Designing a minibinder for a Nitrospirales M10 peptidase

The target is a peptidase M10 metallopeptidase domain-containing protein from Nitrospirales.

Target sequence: MRGKILTAAYVLVALGLLTLNAQVLDAHQWGSWHWDKRTLGMYYWGSHQTQAKASVQDWDSHTDLSLPTKSSHTDISVFGQNSGATGWAGLASIKSYEFDWWHKWCWCRIKHAHAQYNSYYGYSNSNAQGVFCQEVGHTFGLDHSNTNGCMAKGYYSPSSNVSNSHNWSDINSMY

Starting binder: MIEKIAEYKGYDVYFEIDDNGRLAYLYAVPKDGSGFYTFDLVSPDDVDAVLKSFKKRVDKEEQ

Predicted starting complex, target first:
């Protein structure tokens, strides 16, 4: 006669455990922006490609993302260009996106993105790598963080031109 | 501090400056989304130039 109470408790616990598999994102995520895959094709052009590639290699080597080089744009373009006296040194943009029916229920699934460095202002190679590192991180859906590293608000010392373990944990929890 | 400074062709545009007035960002967010363009300003004094650069970029995308 007491087995009914235990059975109901197991069902409630099992349902609760299933709902606990929902991701709790405590990361510095840029809204709900995300990719629906872990392999992202990277296309480099323009100036400062050494710094662009070093920034992407930093993310690739420390996260669960796979970031193969492509011969043309597929997912993310990473480029330096002299855009002139625009007032900005770095720019990340989501060029196309679609609705995410399965995970987020929002217009937030990234399809194409750009990470840009404006060479007009003449940053050192170390600081240019920091700009690329931050803009590339934004193309993965990361916001600025309050920890040291390239996603920090305020960039661009040698200690800040690479990602950090907080950034890697954020990526690995998102993907 | 973060402040909405403009609306332009389906974007809300925000300006953020840190407490020391040294670091500044401009964000252009589609009204139905979150985080779409993020600009790293060279100086907080460049906000009007960056806003103009953003508007030119959006105008070209509509052409």
């Amino acid at each position: 006669m007491r087995g009914k109470i235990l059975t109901a408790a197991y069902v409630l616990v099992a349902l609760g455990l299933l709902t606990l598999n929902a991701q709790v994102l405590d990361a510095h995520q840029w809204g709900s922006w995300h990719w629906d895959k872990r392999t992202l094709g990277m296309y480099y052009w323009g100036s400062h490609q050494t710094q662009a590639k070093a920034s992407v290699q930093d993310w690739d080597s420390h996260t669960d993302l796979s970031l193969p080089t492509k011969s043309s744009h597929t997912d993310i373009s990473v480029f330096g260009q002299n855009s002139g006296a625009t007032g900005w040194a770095g720019l990340a943009s989501i060029k196309s996106y679609e609705f995410d029916w399965w995970h987020k229920w929002c217009w937030c699934r990234i399809k194409h993105a750009h990470a840009q460095y404006n060479s007009y202002y003449g940053y050192s190679n170390s600081n240019a790598q920091g700009v690329f590192c931050q803009e590339v991180g934004h193309t993965f859906g990361l916001d600025h963080s309050n920890t040291n590293g390239c996603m920090a608000k305020g960039y661009y010392s040698p200690s800040s031109n690479v990602s950090n373990s907080h950034n890697w944990s954020d990526i690995n929890s998102m993907y | 501090m973060i402040e909405k400074i403009a609306e332009y062709k389906g974007y809300d545009v925000y300006f953020e400056i840190d407490d020391n007035g040294r670091l500044a960002y401009l964000y252009a967010v589609p009204k139905d989304g979150s985080g779409f363009y993020t600009f790293d300003l060279v100086s907080p004094d460049d906000v009007d130039a960056v806003l103009k650069s953003f508007k030119k970029r959006v105008d070209k995308e509509e052409q």

All structures and outcomes described here are computed predictions, unverified by experiment.

1. With Phe39→Ile and Asp40→Lys, both in the binder's fourth strand, predicted affinity falls far below that of the starting design. Originally, Phe39 rests against the target's Trp88 and Leu91, while Asp40 forms backbone hydrogen bonds with its Ala89 and Gly90. The variant has no reliable bound position, so the damage cannot be traced to either mutation. The starting design remains the parent, meaning the best design so far, from which the next variant is made.

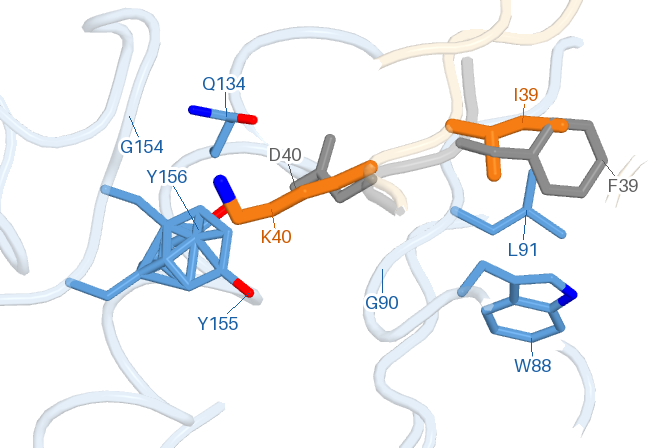
Phe39→Ile and Asp40→Lys laid onto the parent's pose, with old side chains gray, new ones orange, and target residues, including Trp88, Leu91 and Gln134, blue. The close-ups each come from a single predicted structure, whose polar contacts are dashed; the text follows the consensus of the predictions, so the two can differ.

2. Fourth-strand mutations Thr38→Pro and Asp40→Phe in the binder are predicted to weaken binding severely. The parent's Thr38 pairs its backbone with target Ala92. Proline lacks an amide hydrogen and could disrupt that pairing, while phenylalanine puts a bulky ring in place of a small acid. The variant cannot be placed with confidence, so both explanations are guesses, and the parent stays.

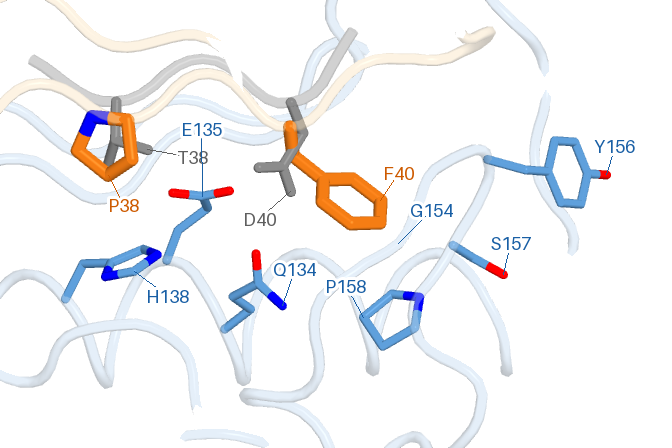
Thr38→Pro and Asp40→Phe, with target residues including Gln134, Glu135 and His138.

3. Let's talk about Gly35→Ser, in a loop, and Thr38→Ile, in the strand that follows. Together they help predicted binding. Gly35 only grazes target Ile94, whereas serine lies against target Lys95 and hydrogen-bonds to it. Ile38 keeps the backbone pairing with target Ala92 and offers the target's Trp30 and His138 a more hydrophobic side chain, still branched in the way strands favor. Either could account for the gain, and both pass into the new parent.

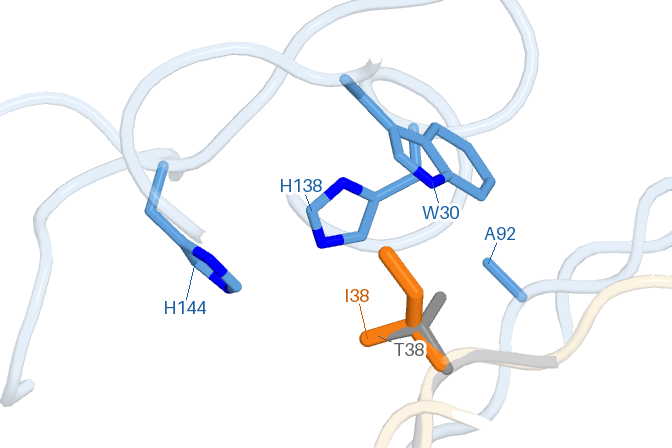
Thr38→Ile, with the old binder laid onto the new pose beside target Trp30, Ala92, His138 and His144.

4. After Lys31→Tyr, Phe39→Trp and Asp46→Arg, modelled affinity decreases relative to the parent. Binder loop position 31 makes no lasting contact either way, and Arg46, in another loop, gains a hydrogen bond to target Tyr121. Trp39 still meets the target's Trp88 and Leu91, but binder Ser53 loses its hydrogen bond to Trp88. The larger ring may fit less well, though it is not tested alone. None of these is kept.

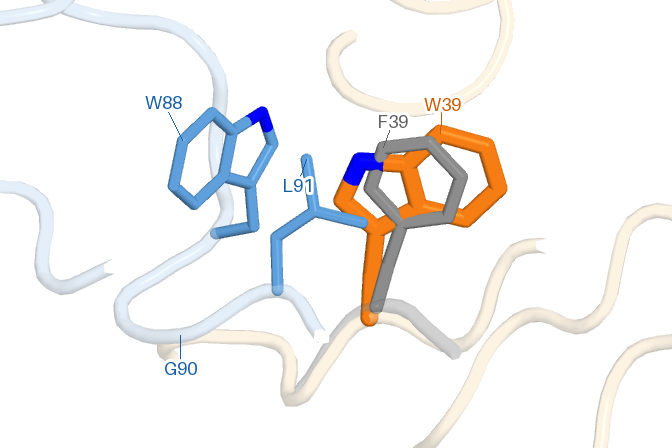
Phe39→Trp beside the target's Trp88, Gly90 and Leu91.

5. The strand mutation Phe39→Leu and helix mutation Ala49→Glu in the binder greatly weaken predicted binding. Leu39 still touches target Trp88 and Leu91, and Glu49 reaches target Thr86. Binder Ser53 switches its hydrogen bond from Trp88 to the Thr86 backbone. Leucine may be a poor substitute for a flat ring here, but these modest shifts do not explain so large a loss. The pair is dropped.

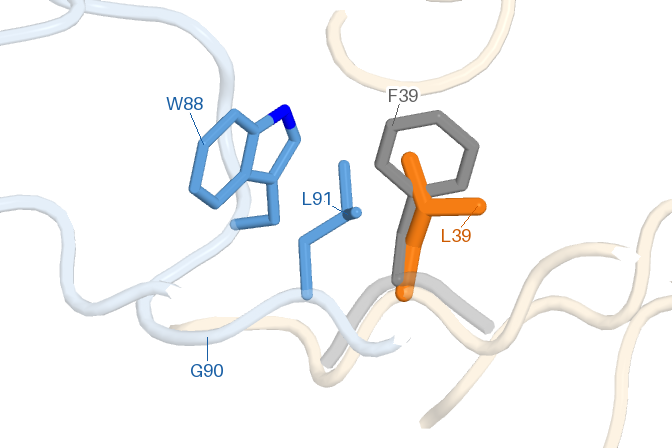
Phe39→Leu with target residues Trp88, Gly90 and Leu91.

6. Consider Phe39→Val and Leu41→Ser. They hurt predicted binding badly, leaving no dependable picture of the complex. In the parent, loop residue Leu41 only skims target Gly87 and Trp88, while Phe39 sits against target Trp88 and Leu91. Valine may cover too little of that surface, although serine could share the blame. The parent is unchanged.

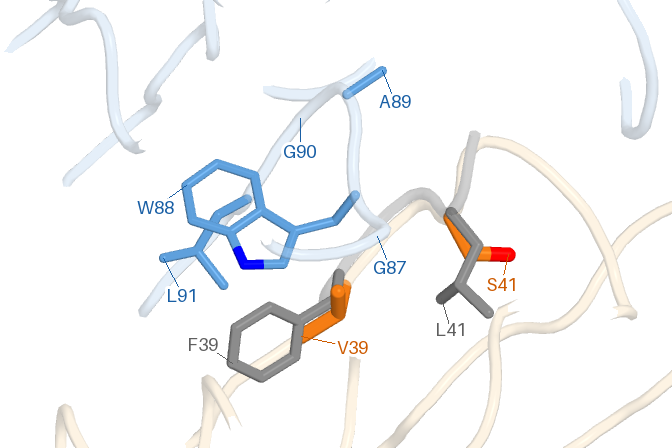
Phe39→Val and Leu41→Ser along the target stretch from Gly87 to Leu91.

7. Following Glu16→Ser, Ser34→Tyr and Glu61→Leu, computed affinity stays about level with the parent's. The binder's second strand loses the salt bridge from Glu16 to target Lys153, and its helix loses a faint contact between Glu61 and target Lys95. Loop residue 34 still bonds to target Tyr97 through its backbone, which tyrosine can do as well as serine. The salt bridge looks dispensable, but with no gain the parent stays.

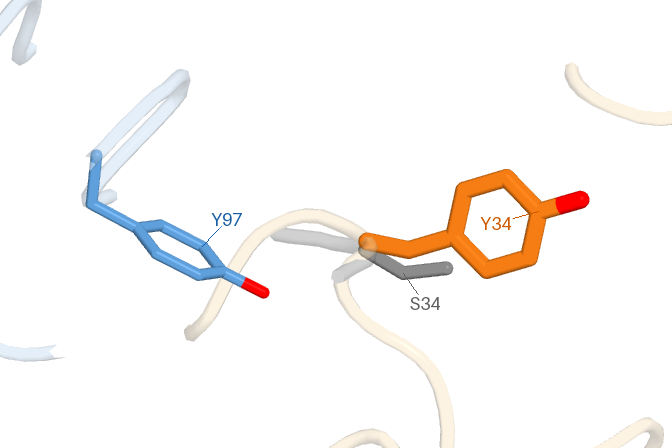
Ser34→Tyr next to target Tyr97.

8. Strand mutation Glu16→Tyr and helix mutation Arg57→Pro in the binder are expected to weaken binding sharply. Tyr16 hydrogen-bonds to target Lys153, but the whole binder shifts. Although new contacts form, its Leu23, Ser34 and Ser53 lose their links to target Gly154, Tyr97 and Trp88, respectively. Proline tends to break helices, making it the likelier culprit. Neither mutation is retained.

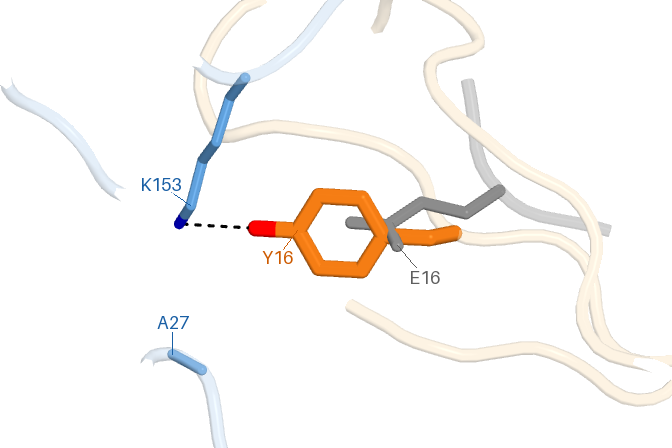
Glu16→Tyr with the target's Ala27 and Lys153.

9. Now take Asp18→Asn, Tyr25→Ser and Leu41→Gly. They help modelled binding. Loop residue Asn18 settles against target Lys153 and Gly154, where aspartate had no stable contact. In the third strand, Ser25 gives up most of tyrosine's contact with target His144, and binder Glu16 gains a hydrogen bond to that histidine. Gly41 only brushes the target. Removing bulk may let neighboring residues seat better, though no mutation can be credited alone. All three enter the new parent.

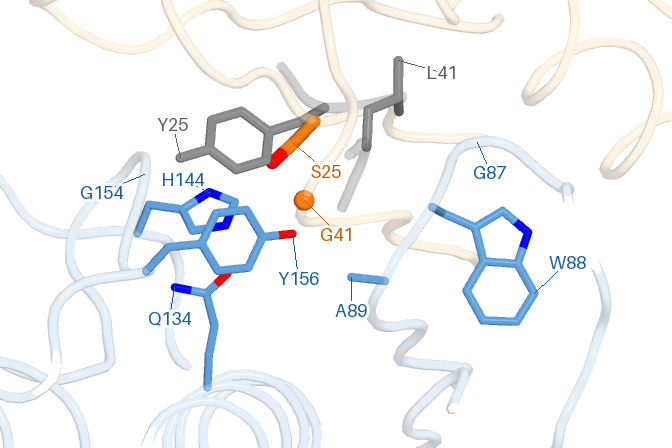
Tyr25→Ser and Leu41→Gly, with target residues including Trp88, His144 and Gly154.

10. With Leu23→Tyr and Ser53→Thr, predicted affinity is roughly maintained. Loop residue 23 stays against target Gly154 and trades target Tyr156 for Tyr155. In the helix, Thr53 keeps contact with target Thr86 but lacks serine's hydrogen bond to target Trp88. The binder also loses polar links to target Lys153 and Lys95. These changes appear minor or offsetting, and the parent stands.

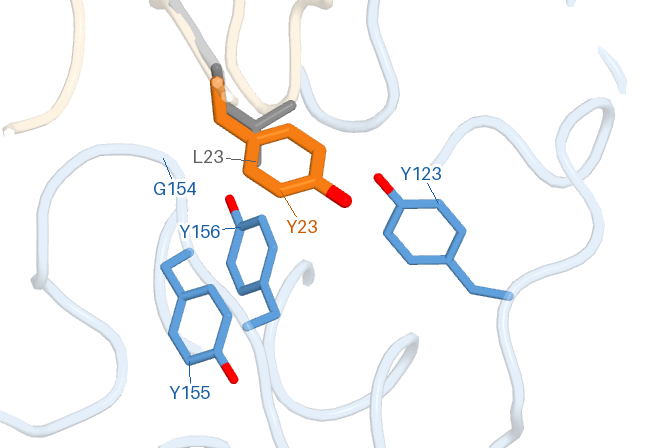
Leu23→Tyr among target Tyr123, Gly154, Tyr155 and Tyr156.

11. Loop mutation Gly33→Ile and strand mutation Tyr37→His in the binder weaken computed binding. Ile33 gains contact with target Tyr97 and Trp107. His37 hydrogen-bonds to target Ser93, but gives up tyrosine's packing across the target's Leu91 and Ser93. Hydrogen bonds from binder positions 35 and 37 to target Lys95 disappear too. Losing tyrosine's broad ring may outweigh the new loop contacts, and the variant is set aside.

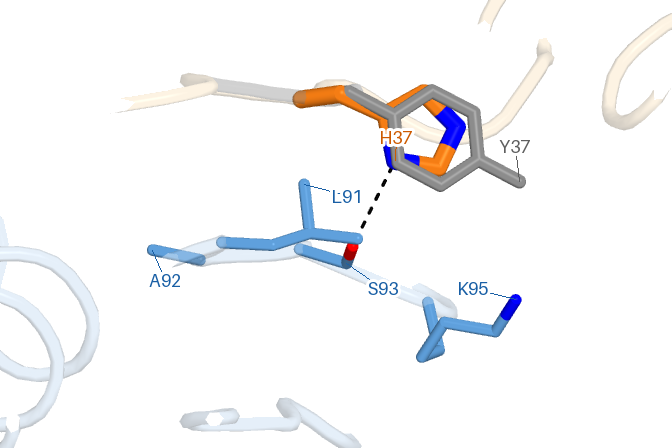
Tyr37→His beside target Leu91, Ala92, Ser93 and Lys95.

12. Let's look at Tyr27→Thr and Tyr37→Leu. They hurt predicted binding. From the third strand, Tyr27 touches target Trp30 and hydrogen-bonds to target Asp143 and His144, none of which the short threonine maintains. Binder Glu16 also loses its bond to His144. Leu37 still meets target Leu91 and Ser93, but cannot hydrogen-bond to target Lys95. Either tyrosine could matter, and the parent keeps both.

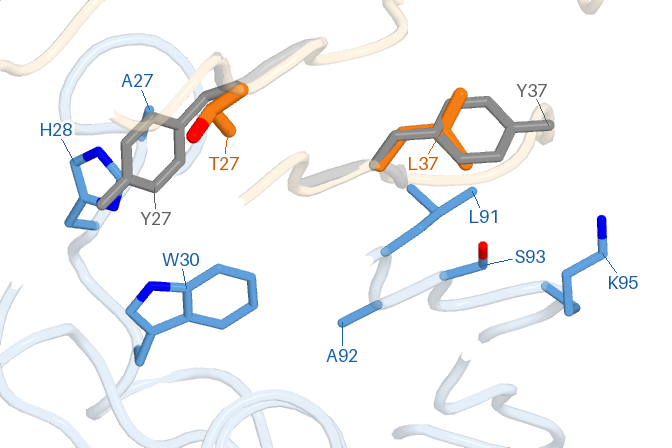
Tyr27→Thr and Tyr37→Leu, with target residues including Trp30, Leu91, Ser93 and Lys95.

13. After Asp40→His and Ser43→Gln, expected affinity drops below the parent's. His40 preserves aspartate's backbone pairing and hydrogen bonds to target His138 and His144, and adds bonds to target Gln134 and Glu135. Loop residue 43 loses only a glancing touch with target Gly87. The contacts do not explain the decline, a reminder that extra hydrogen bonds need not mean a better design. Both mutations are discarded.

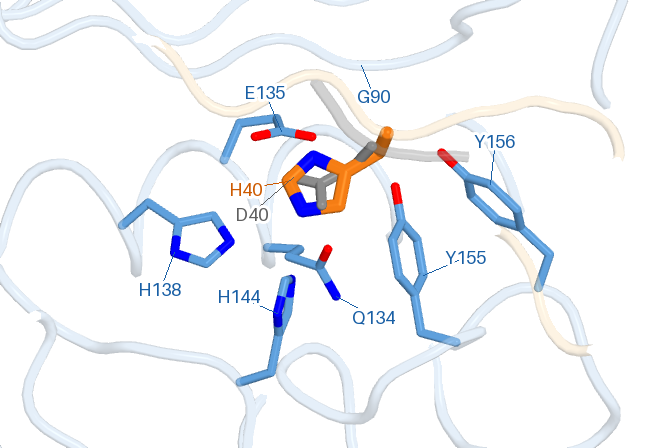
Asp40→His, with target residues including Gln134, Glu135, His138 and His144.

14. Strand mutation Phe36→Ile and helix mutation Ala49→Leu in the binder strengthen predicted binding. Ile36 no longer packs against target Ile94, but retains its backbone pairing there and its contacts with target Trp30, Trp33 and Tyr97. Leu49 covers target Thr86 and Gly87, which alanine hardly reaches. A strand-favoring residue, fuller helix contact, or both may be responsible. This becomes the parent, despite losing the salt bridge to target Lys153 and the bond from binder Tyr37 to target Lys95.

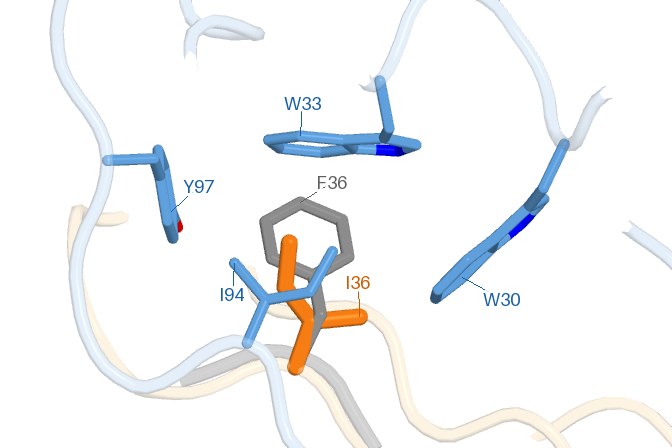
Phe36→Ile among the target's Trp30, Trp33, Ile94 and Tyr97.

15. Consider Ser34→Tyr together with Phe39→Leu. The pair hurts modelled binding. Both positions keep their target partners, while binder Tyr27 loses contact with target Trp30 and binder Asp40 with target Gln134. Ser34→Tyr was part of a neutral combination in variant 7, and Phe39→Leu of a much poorer one in variant 5, so suspicion falls on losing the phenyl ring. Neither is carried forward.

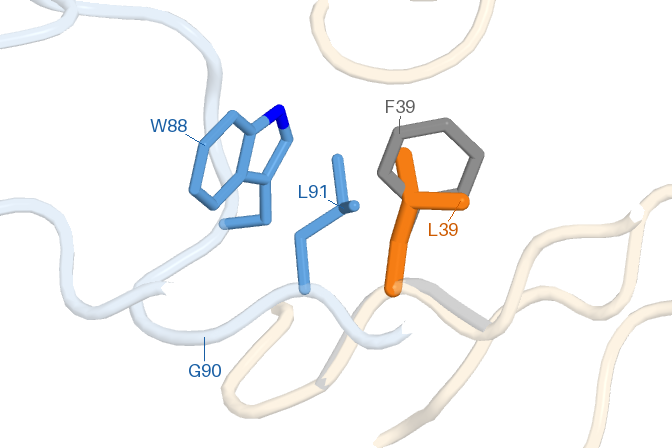
Phe39→Leu alongside target Trp88, Gly90 and Leu91.

16. With Tyr37→Lys and Glu62→Asn, predicted affinity decreases from the parent's level. Helix position 62 has no persistent target contact in either form, which points toward position 37. Lys37 keeps contact with target Leu91 but loses target Ser93, and binder Ser35 redirects its hydrogen bond from target Lys95 to the backbone of target Ile94. A flexible, charged chain probably covers this strand less well than tyrosine's ring. The parent stays.

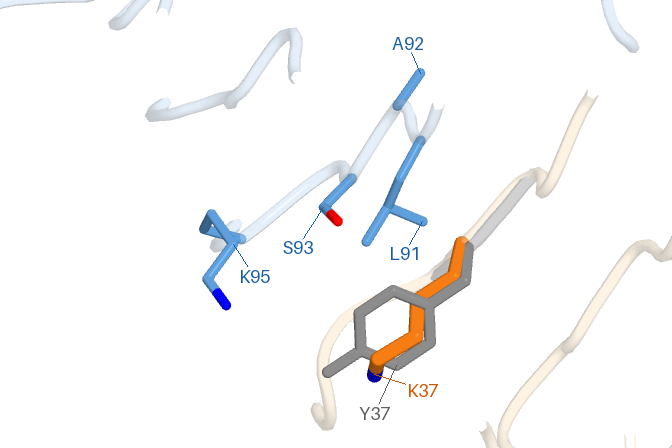
Tyr37→Lys with target Leu91, Ala92, Ser93 and Lys95.

17. Loop mutations Leu23→Phe and Ser35→Thr in the binder leave computed binding about as it is. Phe23 adds target Tyr156 to the existing contacts with target Gly154 and Tyr155. Thr35 lies against target Ser93 and Lys95, but without serine's hydrogen bond. Extra packing may balance the lost bond, or neither may matter much. The variant is not adopted.

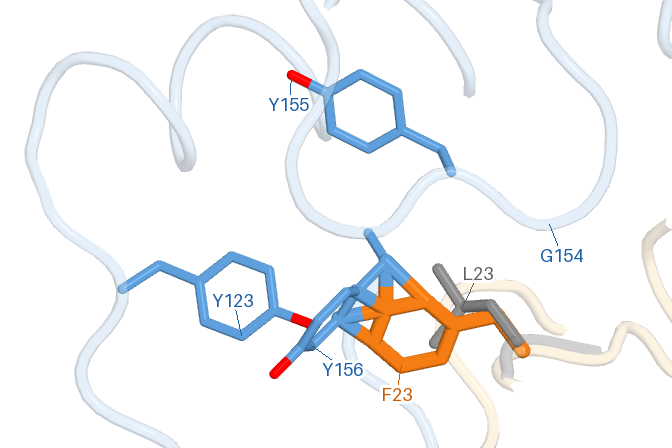
Leu23→Phe near target Tyr123, Gly154, Tyr155 and Tyr156.

18. Let's turn to Leu23→Ala and Tyr37→Asn. They hurt predicted binding. Ala23 retains contact with target Gly154 but no longer reaches target Tyr155. Asn37 still touches target Leu91 and, like histidine earlier, swaps packing against target Ser93 for a hydrogen bond. Both side chains shrink, and a new salt bridge from binder Asp19 to target Lys153 apparently cannot compensate. The parent is retained.

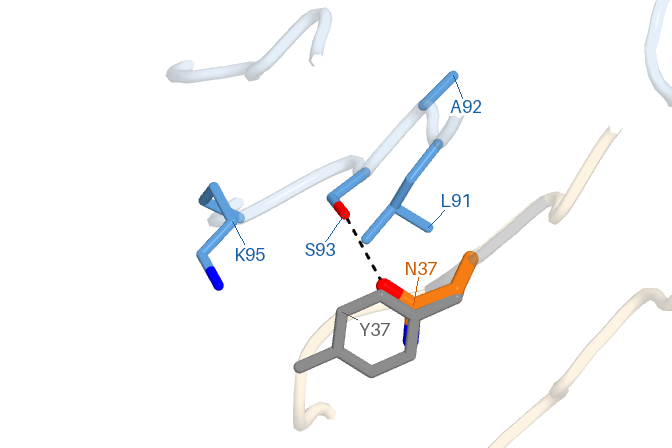
Tyr37→Asn beside the target's Leu91, Ala92, Ser93 and Lys95.

19. Following Ile36→Trp and Ser53→Phe, modelled affinity is about the same as the parent's. Trp36 keeps the strand pairing, adds packing with target Ile94 and hydrogen-bonds to target Tyr97. Phe53 exchanges a hydrogen bond to target Thr86 for contact with target Trp88, while binder Tyr27 loses touch with target Trp30. There seems to be room for these large rings but no net benefit, so they are not kept.

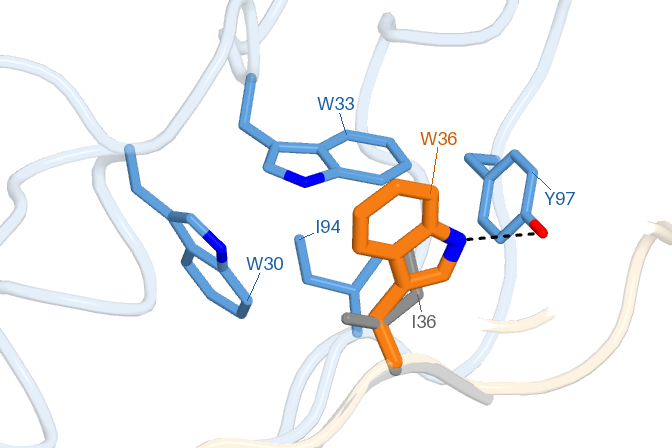
Ile36→Trp among target Trp30, Trp33, Ile94 and Tyr97.

The best design overall is variant 14, which carries Asp18→Asn, Tyr25→Ser, Gly35→Ser, Phe36→Ile, Thr38→Ile, Leu41→Gly and Ala49→Leu. It is predicted to bind far better than the starting design, and its interface is modelled with confidence.

Final binder: MIEKIAEYKGYDVYFEINDNGRLASLYAVPKDGSSIYIFDGVSPDDVDLVLKSFKKRVDKEEQ

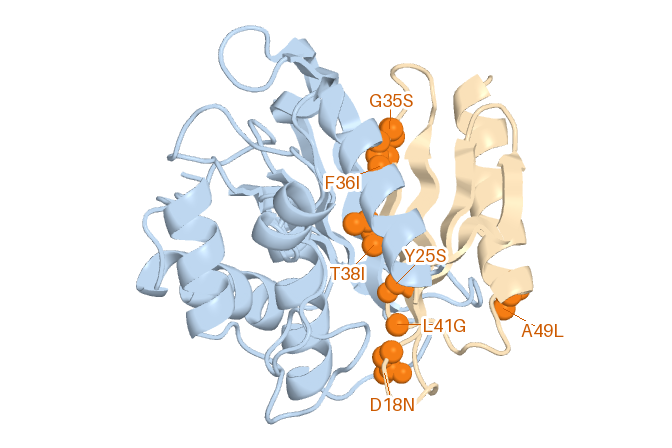
The whole final complex, with the target pale blue, the binder pale orange, and side chains that differ from the start as orange spheres.

What does this target want from a binder? The predictions favor a strand whose backbone pairs with the target's, joining binder positions 36, 38 and 40 to target Ile94, Ala92 and Ala89/Gly90. Hydrophobic side chains suit positions 36 and 38, beside target Trp30, and the best design has isoleucine at both. Tyrosine is favored at 37, across target Leu91 and Ser93, as are phenylalanine at 39, against target Trp88 and Leu91, and aspartate at 40, by target His138 and His144. Every variant replacing one of those three fares worse, though always with other mutations present.

Around this strand, the predictions favor binder Tyr27 reaching target Asp143 and His144, a small hydroxyl side chain at 35 near target Lys95, and leucine at 49 over target Thr86 and Gly87. Asparagine at 18 and small residues at 25 and 41 are favored as a group, while positions 23 and 53 appear to accept larger rings without gaining from them. The changes to avoid are proline in the pairing strand or the helix, and trading the aromatic residues at 27, 37 and 39 for smaller ones, even when the replacement offers a new hydrogen bond.